Biochemist: The target is a YbaB/EbfC family nucleoid-associated protein from Micromonosporaceae.

Target sequence: MTNEFDALRDLLDREGRAANPSAFRRMAEAATALHDQLTRELSQTVGGADPTGYVQATVRLDGGVESVYISPHALRQFDAAGLGRACVSALAAARQASSETLAERLGERFGIRPGEYTNADLARIDRLAVY

Starting minibinder: MTKEEKLKLVDELMKKFGDSEVSKKATPEMKGALEGLAKAIKNAIKLNSDEMIKLAVKAFMRIMEALMLFFRVSGFDFGEEFEKELKKLLE

This is the structural model for those sequences.
């Protein structure tokens, strides 16, 4: 099983005892490469929609909301409270897709346990729904 | 800061990390990498090398930032406060 954090630890076991700047430079470069790699993966987006499909959300794998699209059909379909619930539903769907994609793409590579993001995302979505 | 104070700060920061939400979610591999980086910082301090301290601190912060992004920890501004404390090693 290839785990990027385990590979970093192995490198640190070899280089971290060294009494020279070159070993420490290689260590810093390896940590930076892992960070940049993970940041690139986490900046990718996934989408979700409410049950009607009229409200669509796009979120980054790091949990940030990229966009929310509200179709003109949604404006005819929903009053304000309904639109709010549809937005929350679309965000919840996008966040669930984000969690699933994260586990699928990054699981063994980065040592991720499936489902860890879902609980935090759901708590944030619940707070948005309360008005 | 003296060498002894710098070493103590690293130990205190790792204790603070151990109590954090990030560490509760982190896998053993993730925690092992950060522990190895903390050890590297301490070795650089013992060698009294500002260059190696800076490199080890940079490496530590890169991994800590990655974990914070990955787990989307909220409720504490842990990453910023942790970074401020760790940067004291470079003063």
């Amino acid at each position: 099983m290839t785990n990027e954090f385990d590979a970093l630890r192995d490198l640190l076991d070899r280089e971290g005892r060294a009494a020279n700047p070159s070993a420490f430079r290689r260590m810093a470069e390896a940590a930076t490469a892992l960070h940049d790699q993970l940041t690139r993966e986490l900046s990718q987006t996934v989408g979700g929609a409410d049950p009607t499909g009229y409200v669509q959300a796009t979120v980054r794998l790091d949990g940030g909301v990229e966009s929310v699209y509200i179709s003109p059909h949604a404006l005819r379909q929903f009053d304000a409270a309904g639109l709010g619930r549809a937005c929350v539903s679309a965000l919840a769907a996008a966040r669930q897709a984000s969690s699933e994609t994260l586990a699928e793409r990054l699981g063994e590579r980065f040592g991720i346990r499936p489902g860890e993001y879902t609980n935090a995302d759901l708590a944030r979505i619940d707070r948005l729904a309360v008005y | 800061m003296t060498k002894e104070e710098k070493l103590k700060l690293v130990d205190e920061l790792m204790k603070k990390f151990g109590d954090s939400e990030v560490s509760k979610k982190a896998t053993p591999e993730m925690k092992g990498a950060l522990e190895g980086l903390a050890k590297a910082i301490k070795n650089a301090i013992k060698l009294n090398s500002d260059e190696m301290i800076k490199l080890a601190v940079k490496a530590f912060m890169r991994i800590m930032e990655a974990l914070m992004l990955f787990f989307r920890v909220s409720g504490f501004d842990f990453g910023e406060e942790f970074e401020k404390e760790l940067k004291k090693l470079l003063e």

Structural biologist: Every structure and binding outcome here comes from computation, not from measurement.

Biochemist: The first candidate is A33H, in the binder's third helix, where alanine grazes the target's F5, L8, R9 and L12. What happens?

Structural biologist: Predicted binding is essentially unchanged, so the starting design remains the template, the best design so far. Histidine rests against the target's L8 and R9, but the binder shifts, and its gains and losses elsewhere may cancel.

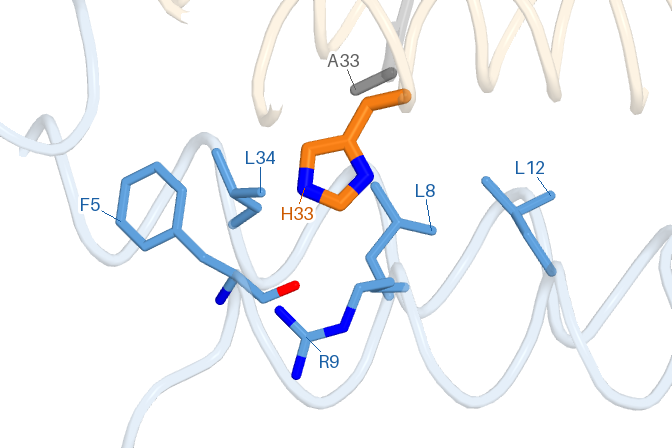
A33H near target F5, L8, R9 and L12, with the old side chain gray, the new one orange and target residues blue. Throughout, dashed lines are the polar contacts of just the one model drawn; only those that persist from model to model count as bonds in the text.

Biochemist: And A44L, in the same helix? That alanine lies against the target's F24.

Structural biologist: Predicted binding is far weaker, and the binder cannot be placed reliably. The aromatic ring probably sits too close to leave room for leucine.

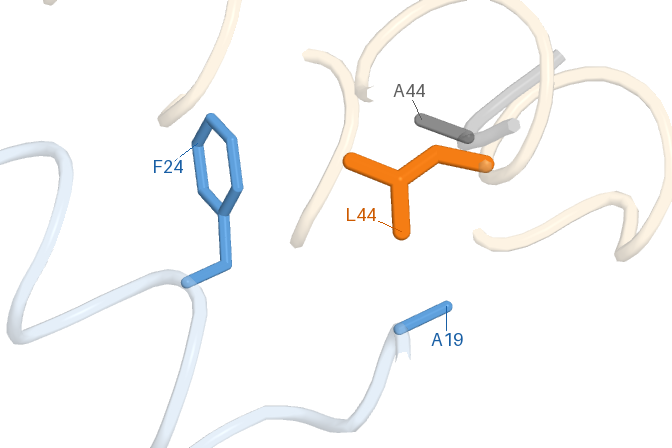
A44L beside target A19 and F24.

Biochemist: What about K39Y, L67I, L69I and F70H together? Binder K39 is near the target's like-charged R17, L67 touches F5, L69 skims T39, L42 and D62, and F70 meets L38, L42, L102 and I112.

Structural biologist: That is far inferior by the score, with no dependable binding mode. Putting polar histidine into a hydrophobic patch is a plausible cause, but the substitutions cannot be separated.

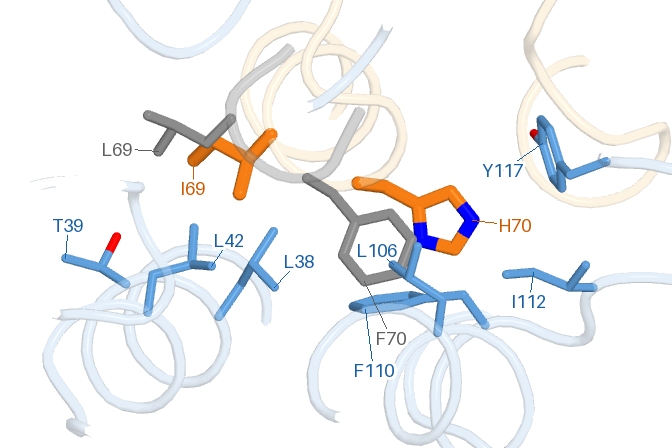
F70H and L69I near target L38, T39, L42 and I112.

Biochemist: Next are M30Q, L47A, M52I and A56G. Binder M30 contacts the target's F5, L47 contacts A19, M52 spans A19, N20, P21 and F24, and A56 meets F24.

Structural biologist: Predicted binding is greatly reduced, and the placement is uncertain. Several nonpolar contacts change at once, and glycine may loosen the binder's fourth helix.

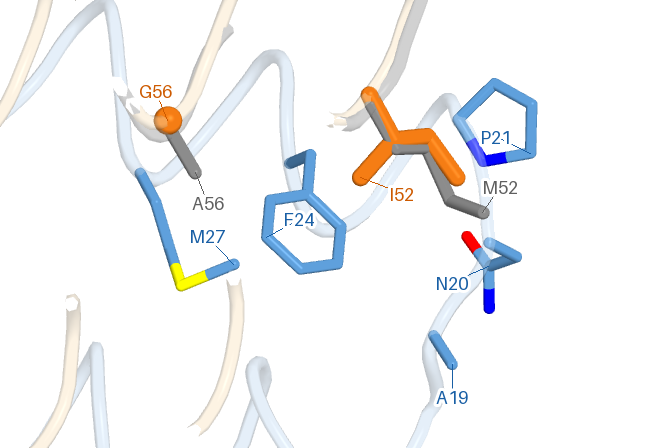
M52I and A56G near target A19, N20, P21 and F24.

Biochemist: How does A66G fare? The alanine, in the fourth helix, sits against the target's H35.

Structural biologist: Predicted binding is weaker. Glycine only brushes the target's H35 and L38. Losing the methyl group likely costs both a snug contact and some helix stability.

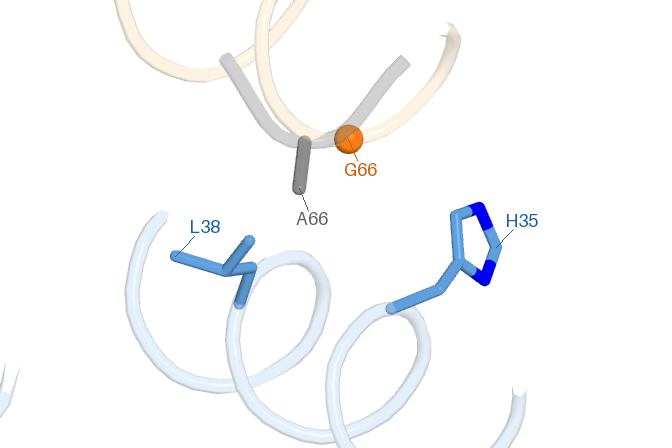
A66G beside target H35 and L38.

Biochemist: Take E29L, A59L, E65R and L67R. Binder E29 touches the target's N3 and D6, A59 faces A28, E65 grazes H35, and L67 meets F5.

Structural biologist: Predicted binding is much weaker, and no reliable complex emerges. Crowding at binder position 59 or a charge against the target's F5 could be responsible.

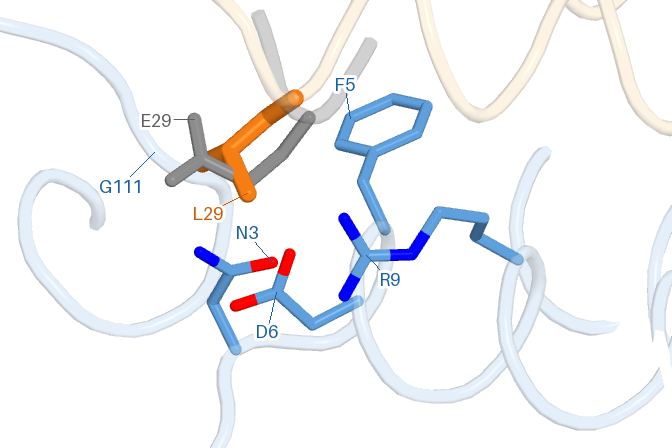
E29L near target N3, F5 and D6.

Biochemist: What does M30Y do, where the third-helix methionine touches the target's F5?

Structural biologist: It is inferior by the score. Tyrosine reaches the target's F110 as well as F5, but contacts with D6 and F24 are lost, as is the one between binder L67 and target F5. The ring may displace more useful packing than it adds.

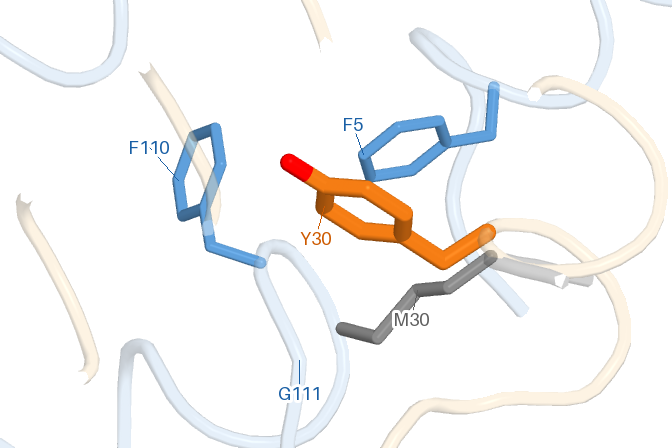
M30Y beside target F5, F110 and G111.

Biochemist: And R72S? This loop arginine lies along the target's D62 and G63.

Structural biologist: Predicted binding is about the same. Serine makes no consistent contact, which suggests that arginine contributes little in this template.

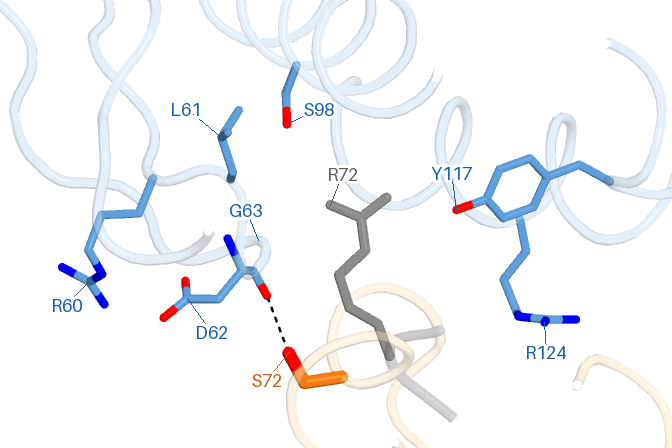
R72S near target L61, D62 and G63.

Biochemist: Consider E29R, K39M, A59M and L69E. The original residues sit, respectively, against the target's N3 and D6, near R17, against A28, and loosely by T39, L42 and D62.

Structural biologist: Predicted binding is sharply reduced, without a trustworthy arrangement. Arginine might have complemented the target's D6, but binder position 59 is enlarged again, and glutamate could repel the target's D62.

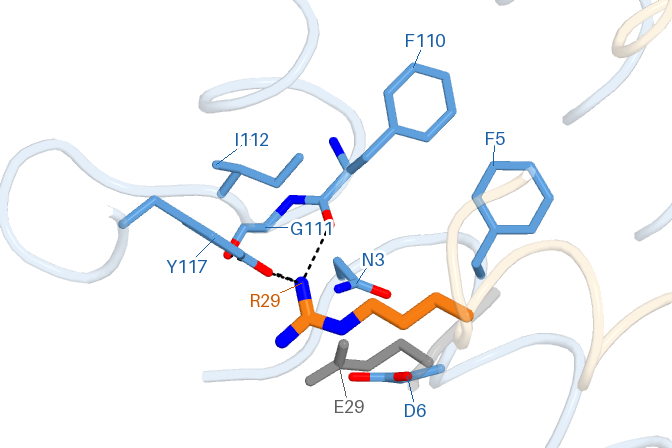
E29R near target N3, F5 and D6.

Biochemist: What about A59L alone, in the fourth helix opposite the target's A28?

Structural biologist: It is far inferior by the score, and the binder finds no convincing position. The helices probably approach too closely for leucine. That could also account for both failed combinations that enlarged this residue.

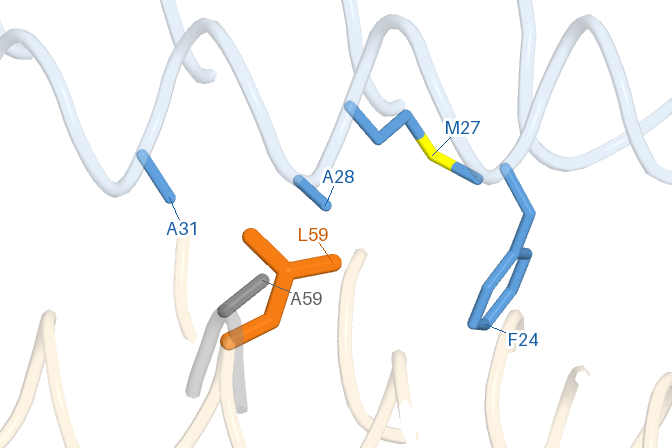
A59L near target F24, M27, A28 and A31.

Biochemist: Now L47F, A56L, L67I and R72K. The old side chains touch the target's A19, F24, F5, and D62 with G63, in that order.

Structural biologist: Predicted binding is reduced. Binder F47 meets the target's P21 and F24, L56 and I67 keep their partners, and K72 has no steady one. The binder shifts, perhaps because of added bulk around the target's F24, though no substitution is isolated.

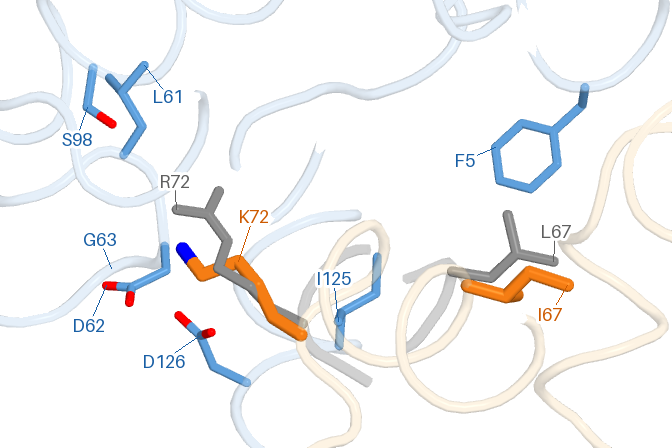
R72K and L67I near target F5, D62 and G63.

Biochemist: How about M52Q? This fourth-helix methionine covers the target's A19, N20, P21 and F24.

Structural biologist: Predicted binding is far weaker, with no well-defined complex. Glutamine is similar in length, so the likely problem is a polar amide against a largely nonpolar surface.

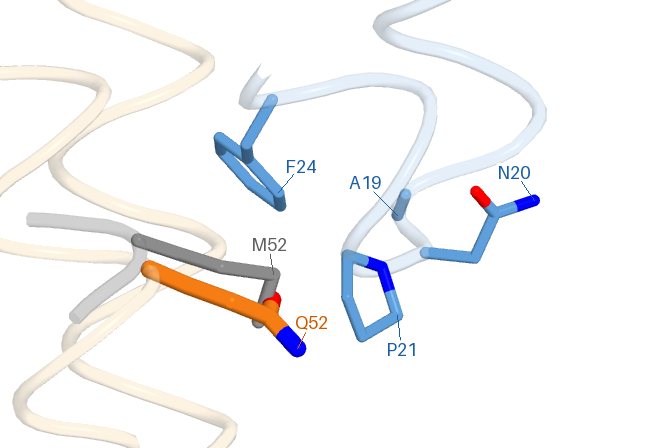
M52Q near target A19, N20, P21 and F24.

Biochemist: And A40N, in the third helix, where alanine contacts the target's F24 and M27?

Structural biologist: It is superior by the score and becomes the template. Asparagine keeps the contact with the target's M27, though not F24, and binder A33 settles against the target's F5. The binder may seat better, but these small changes do not clearly explain the gain.

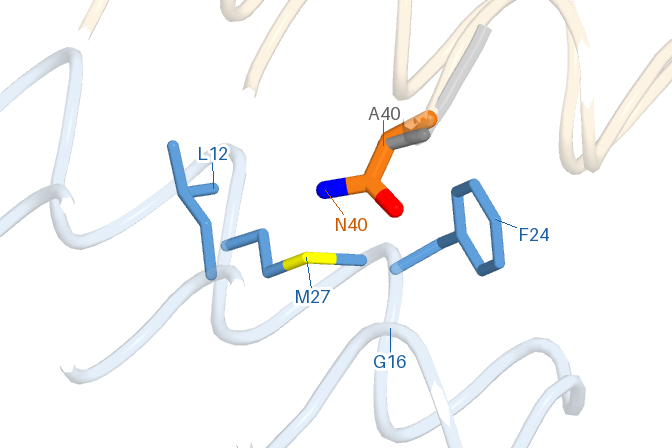
A40N near target L12, G16, F24 and M27.

Biochemist: On that template come K25S, L55Y, A59R and R72E. Binder K25 skims the target's L128 and A129, L55 covers F24 and R25, and A59 faces A28. Binder R72 now hydrogen-bonds to the target's S98 and L61 backbone and forms a salt bridge with D126.

Structural biologist: Predicted binding is greatly reduced, and the docking is unreliable. Bulk at binder position 59 is again suspect, as is reversing the charge at 72 beside target aspartates.

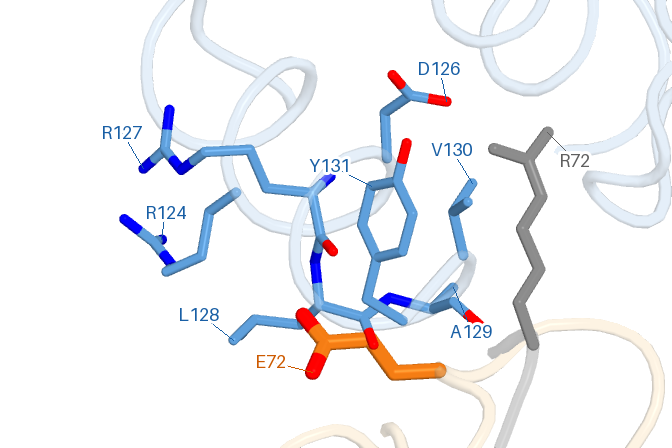
R72E, with the variant laid onto the earlier design's pose, near target R124, D126 and A129.

Biochemist: What does I63R do? The fourth-helix isoleucine nestles among the target's L8, A31 and L34.

Structural biologist: It is far inferior by the score, with no credible placement. A long, charged side chain is probably costly to bury in that hydrophobic pocket.

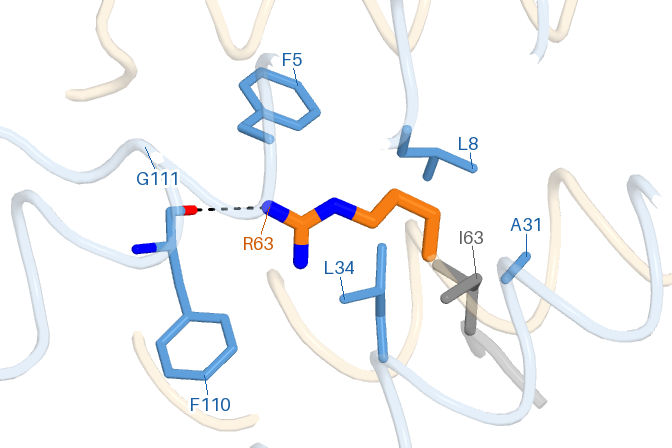
I63R near target F5, L8, A31 and L34.

Biochemist: Next are M30G, N43K, L69G and F70L. Binder M30 touches the target's F5, N43 grazes G16, L69 skims H35, T39, L42 and D62, and F70 meets L38, L42, L106 and I112.

Structural biologist: Predicted binding is stronger, and this becomes the template. Binder K43 hydrogen-bonds to the backbone of the target's G16. Binder L70 contacts the target's F5, L38, L42, F110 and I112, and its backbone hydrogen-bonds to Y117. Both glycines make only slight contact. Binder N40 gains a hydrogen bond to the target's L12 backbone, and binder E65 one to H35. Trimming bulk may let the surfaces fit better, but no single substitution can take the credit.

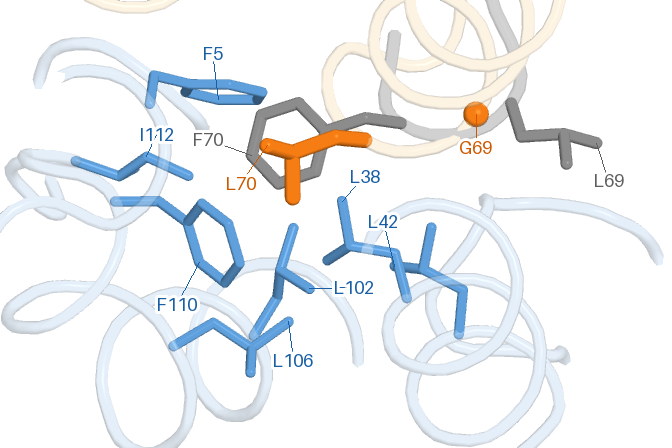
F70L and L69G near target F5, L38, L42, F110 and I112.

Biochemist: And A33V, where the alanine now rests on the target's F5?

Structural biologist: Predicted binding is effectively unchanged, so the template stays. Valine adds a contact with the target's L8, while other contacts come and go. As with histidine, the position seems to accept extra volume without rewarding it.

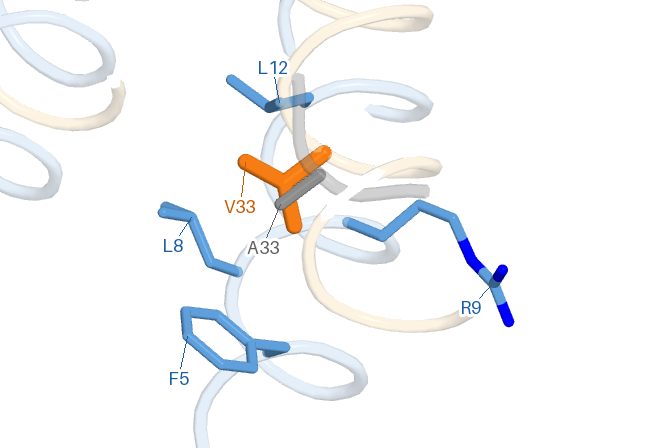
A33V near target F5, L8, R9 and L12.

Biochemist: What of G30E, I63M, L70R and R72T? Binder G30 brushes the target's F5, I63 sits among L8, A31 and L34, and L70 fills the patch around L38, L42 and I112. Binder R72 hydrogen-bonds to the target's L61, S98 and S99 and pairs with D121.

Structural biologist: Predicted binding is far weaker, and no arrangement is dependable. Burying a charge at binder position 70 and removing the polar network at 72 are both plausible causes.

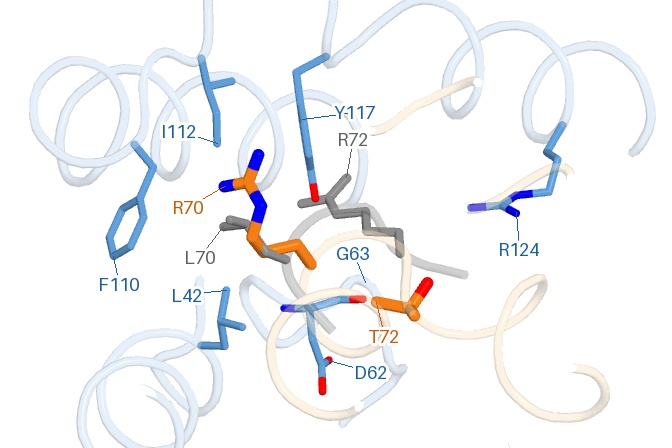
R72T and L70R, with the variant laid onto the earlier design's pose, near target L42, D62, I112 and Y117.

Biochemist: Then A33V, L34M, R62K and A66S? Binder A33 touches the target's F5, L34 has no steady partner, R62 lies along A31, T32 and H35, and A66 meets H35.

Structural biologist: It is about level by the score and is not carried forward. Binder V33 reaches the target's F5, L8 and R9, M34 still has no partner, and K62 keeps arginine's neighbors. Binder S66 and the K62 backbone hydrogen-bond to the target's H35, but binder E65 loses its own bond there, so the exchange may be even.

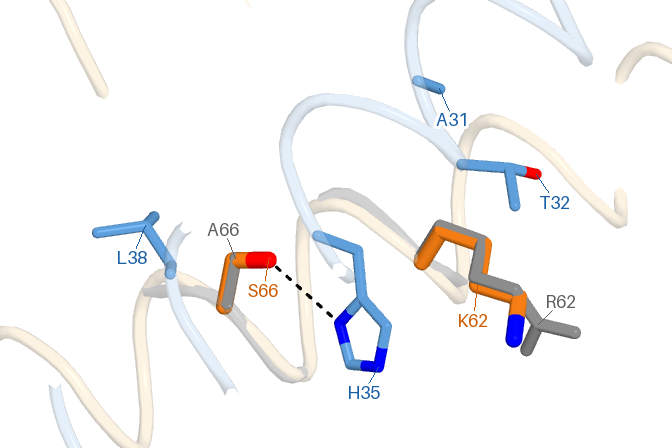
R62K and A66S near target A31, T32, H35 and L38.

Biochemist: Which design is best overall?

Structural biologist: The template carrying M30G, A40N, N43K, L69G and F70L. Its predicted binding is far stronger than the starting design's, and its interface is modelled with confidence.

Final sequence: MTKEEKLKLVDELMKKFGDSEVSKKATPEGKGALEGLAKNIKKAIKLNSDEMIKLAVKAFMRIMEALMGLFRVSGFDFGEEFEKELKKLLE

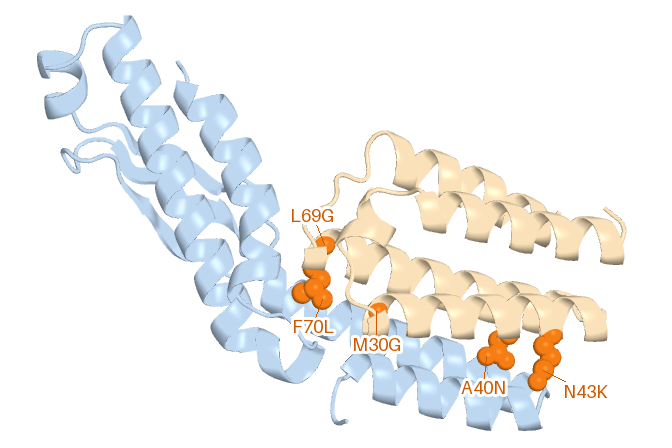
The whole final complex, with the target pale blue, the binder pale orange and side chains that differ from the start as orange spheres.

Biochemist: So what does this target want from a binder?

Structural biologist: The predictions favor a close, largely hydrophobic fit from the binder's third and fourth helices. They favor methionine at binder position 52 over the target's P21 and F24, and isoleucine at 63 among L8, A31 and L34. Leucines at binder positions 55, 67 and 70 cover the target's F24, F5 and the patch around L38, L42 and I112. Binder positions 44 and 59 appear to need something as small as alanine, while at 66 alanine is preferred to glycine.

Polar groups suit sites where they find partners. Binder N40 and K43 reach the target's backbone, E51 pairs with the target's R25, E65 bonds to H35, and R72 meets S98, S99 and D121, although that arginine was dispensable in the starting design. The predictions argue against bulk at binder positions 30, 44 and 59, glutamine at 52 and arginine at 63, and they show no benefit from enlarging 33.